Designing a minibinder against a MaoC family dehydratase

How can a small helical protein grip a surface that mixes greasy side chains with positive charges and exposed backbone? That is the problem at this site on a MaoC family dehydratase from Pseudorhodobacter sp., where strands adjoin loops and the chain's tail. Every structure and binding outcome here is a computational prediction, not a measurement.

Target sequence: MTRLLPPGLHLYDALQPGDYFDTNTAQITAAMIRTFADLTGDRFDIHISDEGAQAHGFPAQVAHGLLVLSVIEGLKASAPVQLNSFASLGWTWQFMRPVLAGDTVQCRIALLNKRRAGPMSGLLTLQVTARNQHGHTVQQGETRLMVHGAVAGALMPATAFNV

Starting binder sequence: MTELEKEKEKVKKLMKEEIRAILKDVSDYHDDKMAIAYAKSVAKFYREKAKGEFKKAVLEGAEEAIKEFKASR

The predicted pose of the binder on its target:
Amino acid sequence: MTRLLPPGLHLYDALQPGDYFDTNTAQITAAMIRTFADLTGDRFDIHISDEGAQAHGFPAQVAHGLLVLSVIEGLKASAPVQLNSFASLGWTWQFMRPVLAGDTVQCRIALLNKRRAGPMSGLLTLQVTARNQHGHTVQQGETRLMVHGAVAGALMPATAFNV
Amino acid sequence: MTELEKEKEKVKKLMKEEIRAILKDVSDYHDDKMAIAYAKSVAKFYREKAKGEFKKAVLEGAEEAIKEFKASR
Repeated sequence: MTRLLPPGLHLYDALQPGDYFDTNTAQITAAMIRTFADLTGDRFDIHISDEGAQAHGFPAQVAHGLLVLSVIEGLKASAPVQLNSFASLGWTWQFMRPVLAGDTVQCRIALLNKRRAGPMSGLLTLQVTARNQHGHTVQQGETRLMVHGAVAGALMPATAFNV
Repeated sequence: MTELEKEKEKVKKLMKEEIRAILKDVSDYHDDKMAIAYAKSVAKFYREKAKGEFKKAVLEGAEEAIKEFKASR
């Protein structure tokens, strides 16, 4: 009951629970962690250096959990599969394992539930699972999006719209 | 009414229904000001897709739904 979505745009009406896709891979670099620390002011020792992280029992510099989630949003936005969303309704999110400088992340995004909203739109609940280069789940959760449905079809007058 | 006017009225009604539903669902997660902003953005999206003579019908349908929403709050 699971289906890998082919690259491209998939509108509400073409989706079903169990559909999934994978994002591209991103590397989390020391430079990104440093930039995020500067951006946010979160300079807790584990994020600043290998020495700071090791003093707290981590093997190397640790990425901020929220940096990784921010990169995950970018991976979703640039994914080969696009859902044509127009409203983000939020995230429920968990940090499972540390992400270290140099690690890579890639997400699997699966449709858990869909519900029609208006005649030409719906609400999707997506499960997002981020894994590192070793296949370990590092972060996971759900996001809700409002997405467009079919622009042309029984509900949209073709004489009135460019499709 | 002409066939063109009938089609404009269908587009207006369809947009009103669409925006009404969006406002209902988005307002469960965002305040009313933000829900209206999303609704206006969706209206603009469909206005850009509408052929020239239907663009007004799109905006009128959306504006009616937004007016109803404001009055209900």

The binder has 73 residues in three helices, so every residue named below with a higher number is the target's. Each mutant is compared with the current lead, initially the starting design.

1. Q: Does the glutamate 18 to methionine mutant still hold onto the target as well as before? A: No, it is predicted to hold on far less well. Glu18, in helix 1, lies against the target's Gly118, Pro119 and Met120, and hydrogen-bonds to Ser121 and the Met120 backbone. Methionine cannot match those bonds, which may be why no reliable complex emerges.

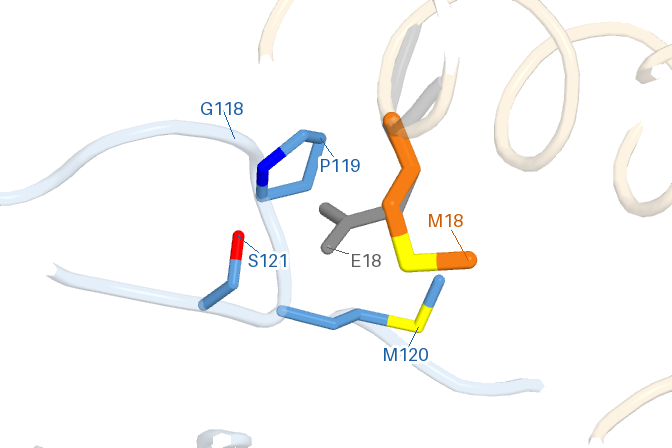
Glutamate 18 to methionine laid onto the earlier pose near Gly118, Pro119, Met120 and Ser121, with the old side chain gray, the new one orange and target residues blue. Each close-up shows one of several predicted models, with close polar atoms joined by dashes; a bond that most other predictions lack is treated as absent in the text.

2. Q: How does leucine 14 to glutamine look for binding? A: Very poor; predicted binding deteriorates sharply. Leu14, a turn earlier in helix 1, nestles against the target's Pro119, Met120 and Met156. A polar amide probably suits this greasy patch badly, and the mutant's placement becomes uncertain.

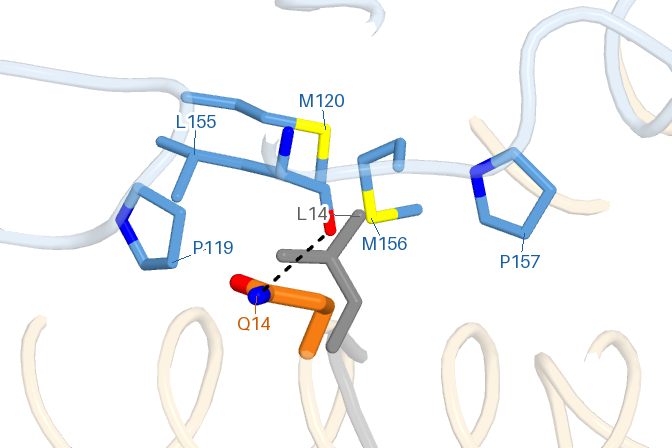
Leucine 14 to glutamine, with the target's Pro119, Met120 and Met156.

3. Q: If the binder carried leucine 14 to glutamine and phenylalanine 54 to lysine, would its binding get stronger? A: No, it is expected to weaken greatly. Phe54, in helix 3, normally rests on the target's Ala160, but this mutant has no dependable pose. Gln14 alone has the same effect, so Lys54 cannot be judged.

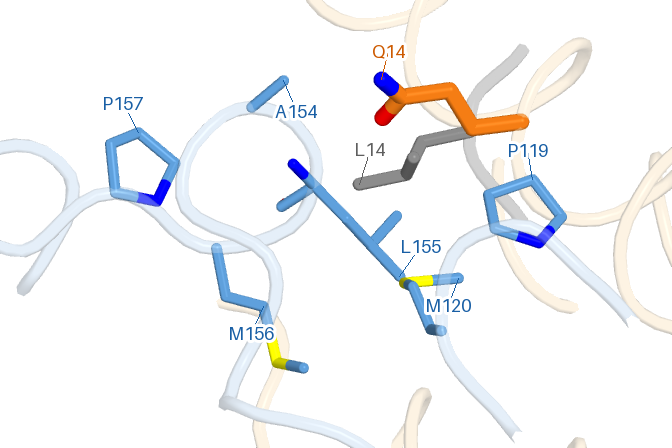
Leucine 14 to glutamine in the double mutant, with the target's Pro119, Met120 and Met156.

4. Q: Is the mutant with leucine 14 to arginine and alanine 21 to glutamate worth pursuing? A: No, it is predicted to bind far worse, with no convincing placement. Arginine brings charge to Leu14's nonpolar patch, while glutamate adds bulk where Ala21, in helix 1, only grazes the target's Ala117 and Gly118. Either could be responsible.

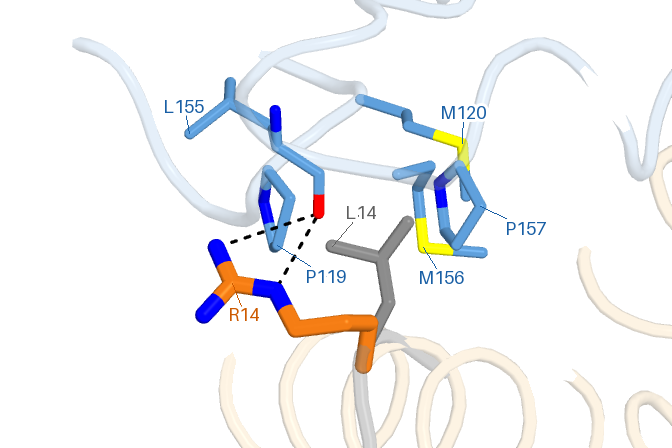
Leucine 14 to arginine, with the target's Pro119, Met120 and Met156.

5. Q: With alanine 21 to glycine and phenylalanine 45 to arginine, does the binder hold on as well as before? A: Yes, and far better in the prediction, making this the current lead. Phe45, in helix 2, leans on the target's His148; arginine keeps that contact and adds a hydrogen bond. Gly21 still only grazes Ala117 and Gly118, while Val26 gains Met146 and Leu14 loses Met156. The new bond may help, or glycine may let helix 1 settle differently, but their effects cannot be separated.

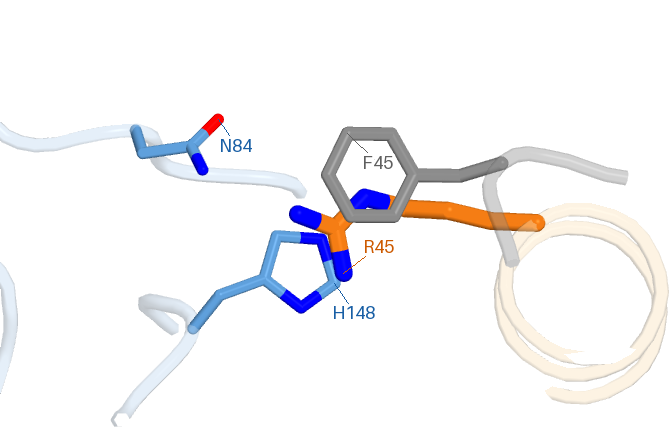
Phenylalanine 45 to arginine, with the target's Asn84 and His148.

6. Q: How do glutamate 17 to aspartate and glutamate 18 to arginine look for binding? A: Very poor; computed binding falls steeply and the pose becomes unreliable. Glu17 touches the target's Pro119, which a shorter side chain might miss. The likelier culprit is Arg18, a hydrogen-bond donor replacing an acceptor beside Met120 and Ser121.

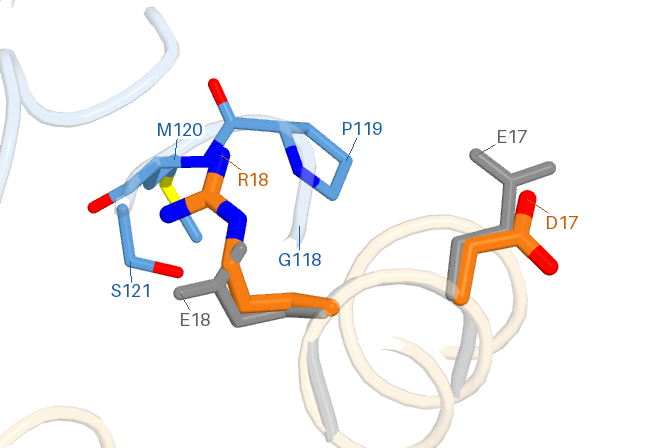
Glutamate 18 to arginine and glutamate 17 to aspartate laid onto the earlier pose, near the target's Pro119, Met120 and Ser121.

7. Q: If the binder carried aspartate 25 to isoleucine, would its binding get stronger? A: Yes, it is predicted to strengthen, and this becomes the current lead. Asp25, in helix 1, forms a salt bridge with the target's Arg115 and touches Met146. Isoleucine gives up the bridge but fits against Ala117, Leu123 and Met146, while Val11 gains Pro157 and Leu14 regains Met156. Covering this nonpolar surface appears to be worth more than pairing charges.

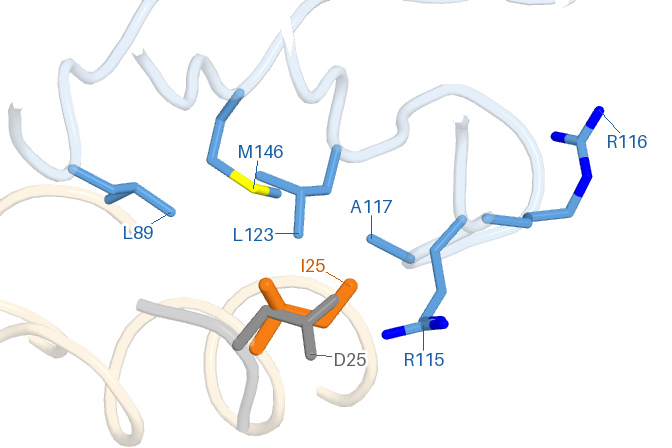
Aspartate 25 to isoleucine, with the target's Arg115, Ala117, Leu123 and Met146.

8. Q: Is glutamate 18 to arginine worth pursuing by itself? A: No, modelled binding is far worse. Without Glu18's bonds to Ser121 and the Met120 backbone, the binder finds no trustworthy pose. Like the methionine mutant, this suggests that the target's loop needs a good hydrogen-bond acceptor.

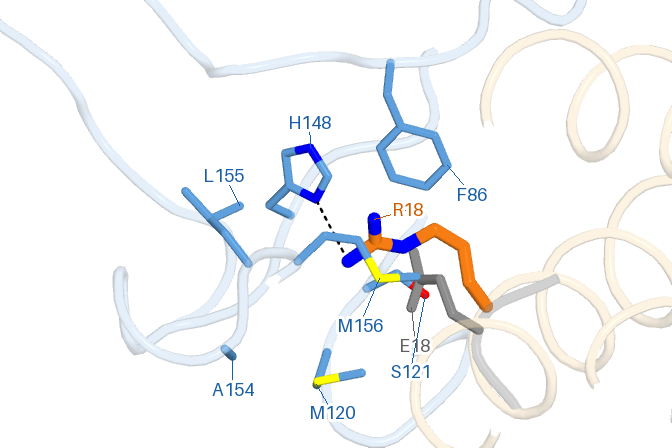
Glutamate 18 to arginine, with the target's Met120, Ser121 and His148.

9. Q: With glutamate 7 to tyrosine and lysine 51 to arginine, does the binder hold on as well as before? A: Yes, about as well, by prediction, so the current lead stays. Glu7, in helix 1, touches the target's Pro157, whereas tyrosine finds no lasting partner. In the loop after helix 2, Arg51 keeps Lys51's bond to the Thr159 backbone and its packing on Ala160, but loses the Ala160 backbone bond and the packing on Thr159 and Phe161. Val11 also leaves Pro157 and Phe161, so these tail contacts seem dispensable.

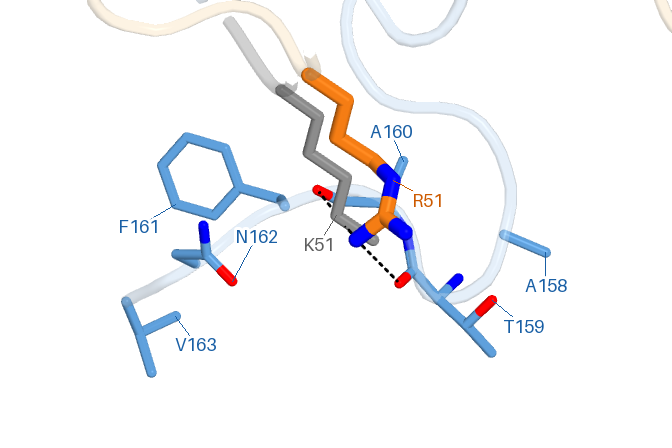
Lysine 51 to arginine, with the target's Thr159, Ala160 and Phe161.

10. Q: How do isoleucine 25 to leucine and arginine 45 to histidine look for binding? A: Poor; predicted binding deteriorates. Leu25 keeps isoleucine's partners and adds Arg115, but His45 no longer engages the target's His148. Elsewhere, Ile22 loses Phe86, Val42 loses His148, and His30 loses its bond to the Ser88 backbone. The fit along the strands seems to loosen, though neither mutation can be singled out.

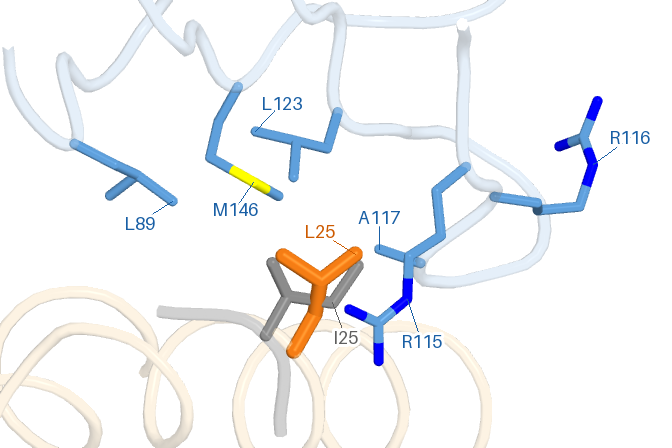
Isoleucine 25 to leucine, with the target's Arg115, Ala117, Leu123 and Met146.

11. Q: If the binder carried arginine 45 to aspartate, would its binding get stronger? A: No, it is expected to stay about the same, and the current lead is kept. The short aspartate loses both the packing and the hydrogen bond with the target's His148. That contact therefore looks optional, which cautions against using it to explain mutants 5 and 10.

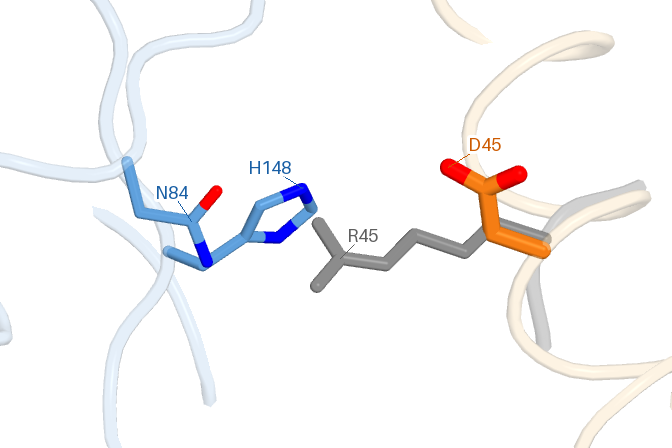
Arginine 45 to aspartate, with the target's Asn84 and His148.

12. Q: Is the mutant with glutamate 7 to lysine and lysine 49 to histidine worth pursuing? A: No, it is predicted to bind worse. Position 7 trades the target's Pro157 for a faint touch on Thr159. At the end of helix 2, Lys49 only skims Phe161, whereas His49 makes a backbone-to-backbone bond with Asn162. Val11 shifts from Phe161 to Met156 and, perhaps more importantly, Leu14 comes away from Pro119 and Met120.

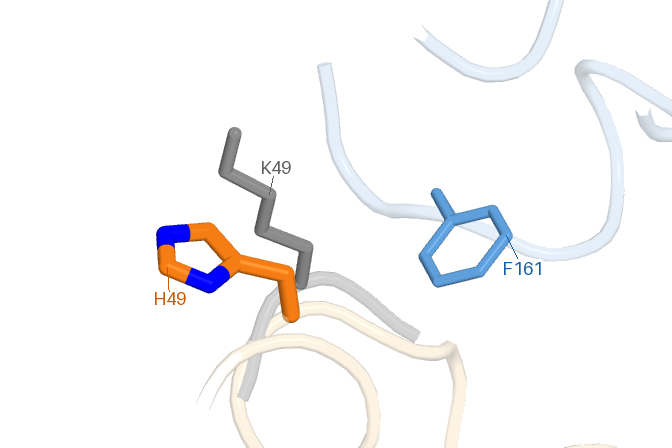
Lysine 49 to histidine, with the target's Phe161.

13. Q: With glutamate 18 to arginine and isoleucine 25 to glutamate, does the binder hold on as well as before? A: No, its predicted hold is far weaker and its position uncertain. Glu18's hydrogen bonds go, and a charge replaces isoleucine beside the target's Ala117, Leu123 and Met146. Arg18 alone does comparable damage, so this shows only that Glu25 cannot rescue it.

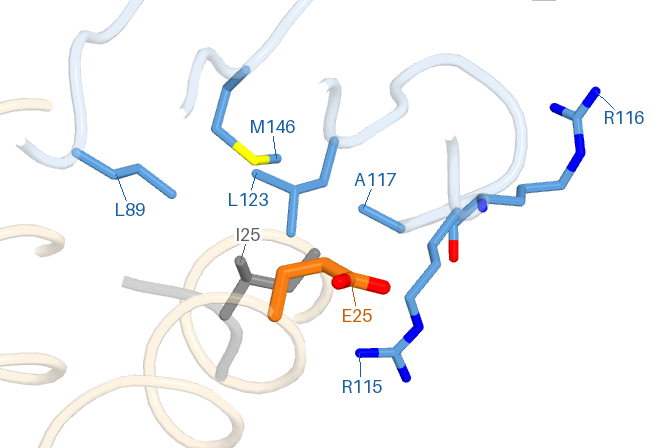
Isoleucine 25 to glutamate, with the target's Arg115, Ala117, Leu123 and Met146.

14. Q: How do leucine 14 to methionine and valine 58 to tyrosine look for binding? A: Poor; computed binding declines. Met14 retains the target's Pro119 and Leu155 but not Met120 or Met156. In helix 3, Val58 rests on Phe161, while the bulkier tyrosine merely brushes Leu155. Glu18 gains a bond to the Ser121 backbone, but Val11, Ile22 and Val26 lose packing, and Lys24 approaches the like-charged Arg115. Either mutation could be disturbing the fit.

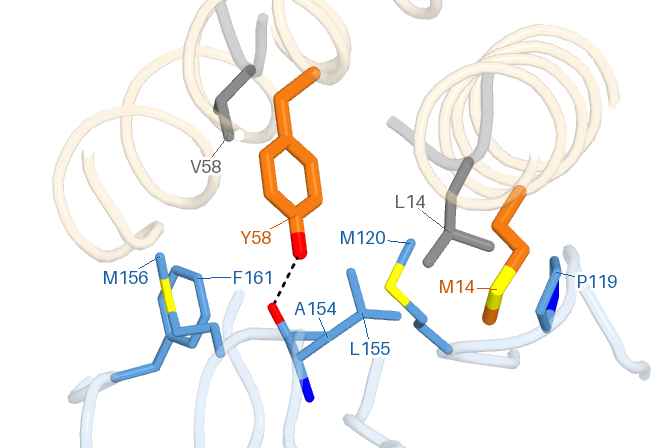
Leucine 14 to methionine and valine 58 to tyrosine, with the target's Pro119, Met120, Leu155 and Phe161.

15. Q: If the binder carried glutamate 18 to aspartate and alanine 50 to valine, would its binding get stronger? A: No, predicted binding stays about the same, so neither is kept. Asp18 loses Gly118 but preserves the bonds to Ser121 and the Met120 backbone, and adds the Ser121 backbone. Ala50, in the loop after helix 2, sits on the target's Phe161, which valine only grazes here. Keeping the carboxylate probably explains why this change at 18 is tolerated.

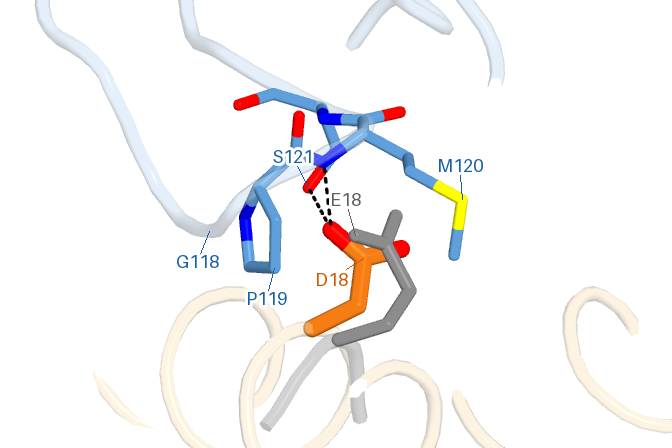
Glutamate 18 to aspartate, with the target's Gly118, Pro119, Met120 and Ser121.

16. Q: Is the mutant with arginine 45 to lysine and alanine 50 to valine worth pursuing? A: Yes, it is predicted to bind better and becomes the current lead. Lys45 keeps the hydrogen bond to the target's His148 without arginine's packing, and Val50 sits on Phe161 as alanine does. Val11 loses Pro157 and Phe161, and Val58 loses Phe161. These contacts do not explain the gain, and neither mutation can claim it alone.

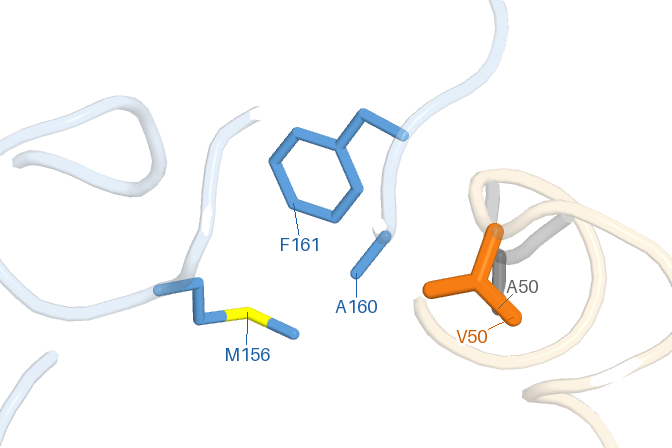
Alanine 50 to valine, with the target's Met156, Ala160 and Phe161.

17. Q: With glutamate 48 to asparagine and lysine 51 to leucine, does the binder hold on as well as before? A: Yes, about as well in the model, leaving the current lead in place. Glu48, in helix 2, has only a glancing contact with the target's Asn162, and asparagine has no stable one. Leu51 exchanges lysine's contacts from Thr159 to Asn162 for packing and a backbone bond at Ala158. The tail apparently accepts more than one arrangement.

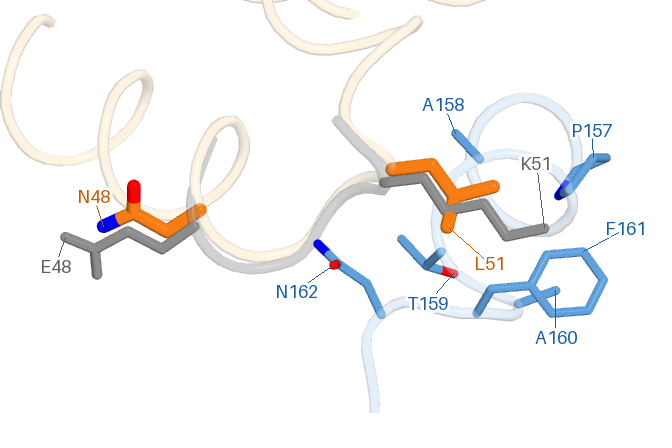
Lysine 51 to leucine and glutamate 48 to asparagine, with the target's residues from Pro157 to Asn162.

The best design overall is mutant 16, predicted to bind far better than the start. It carries alanine 21 to glycine, aspartate 25 to isoleucine, phenylalanine 45 to lysine and alanine 50 to valine, and its complex is modelled with confidence.

Final binder sequence: MTELEKEKEKVKKLMKEEIRGILKIVSDYHDDKMAIAYAKSVAKKYREKVKGEFKKAVLEGAEEAIKEFKASR

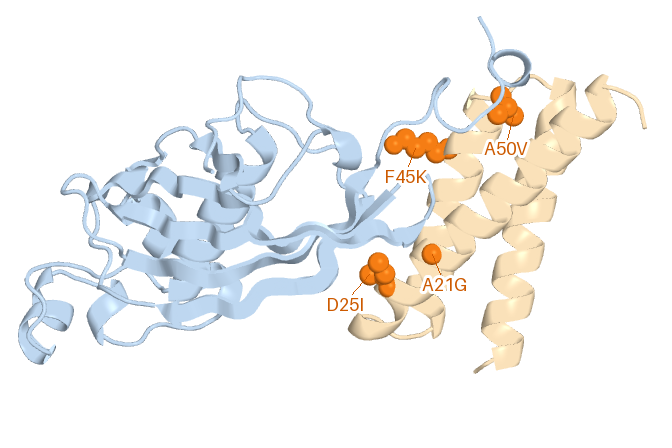
The whole final complex, with the target pale blue, the binder pale orange and the side chains that differ from the start as orange spheres.

What does this target want from a binder? The predictions favor anchoring helix 1 with a carboxylate at 18, bonded to the target's Ser121 and Met120 backbone, and leucine at 14, against Pro119 and Met120. They also favor isoleucine at 25, covering Ala117, Leu123 and Met146, over a salt-bridging aspartate. Glycine at 21, lysine at 45 and valine at 50 belong to the favored design, though none is tested alone.

In the final model, the binder's Ile22, Val26, Tyr29, Tyr38 and Val42 cover the target's strands, His30 bonds to the Ser88 backbone, and Tyr46 rests on Met120; these positions are never varied. Position 45 and the tail contacts at 51 look more forgiving. The predictions argue against methionine or arginine at 18, polar side chains at 14, and changes that pull Leu14 off its patch or Ile22 off Phe86.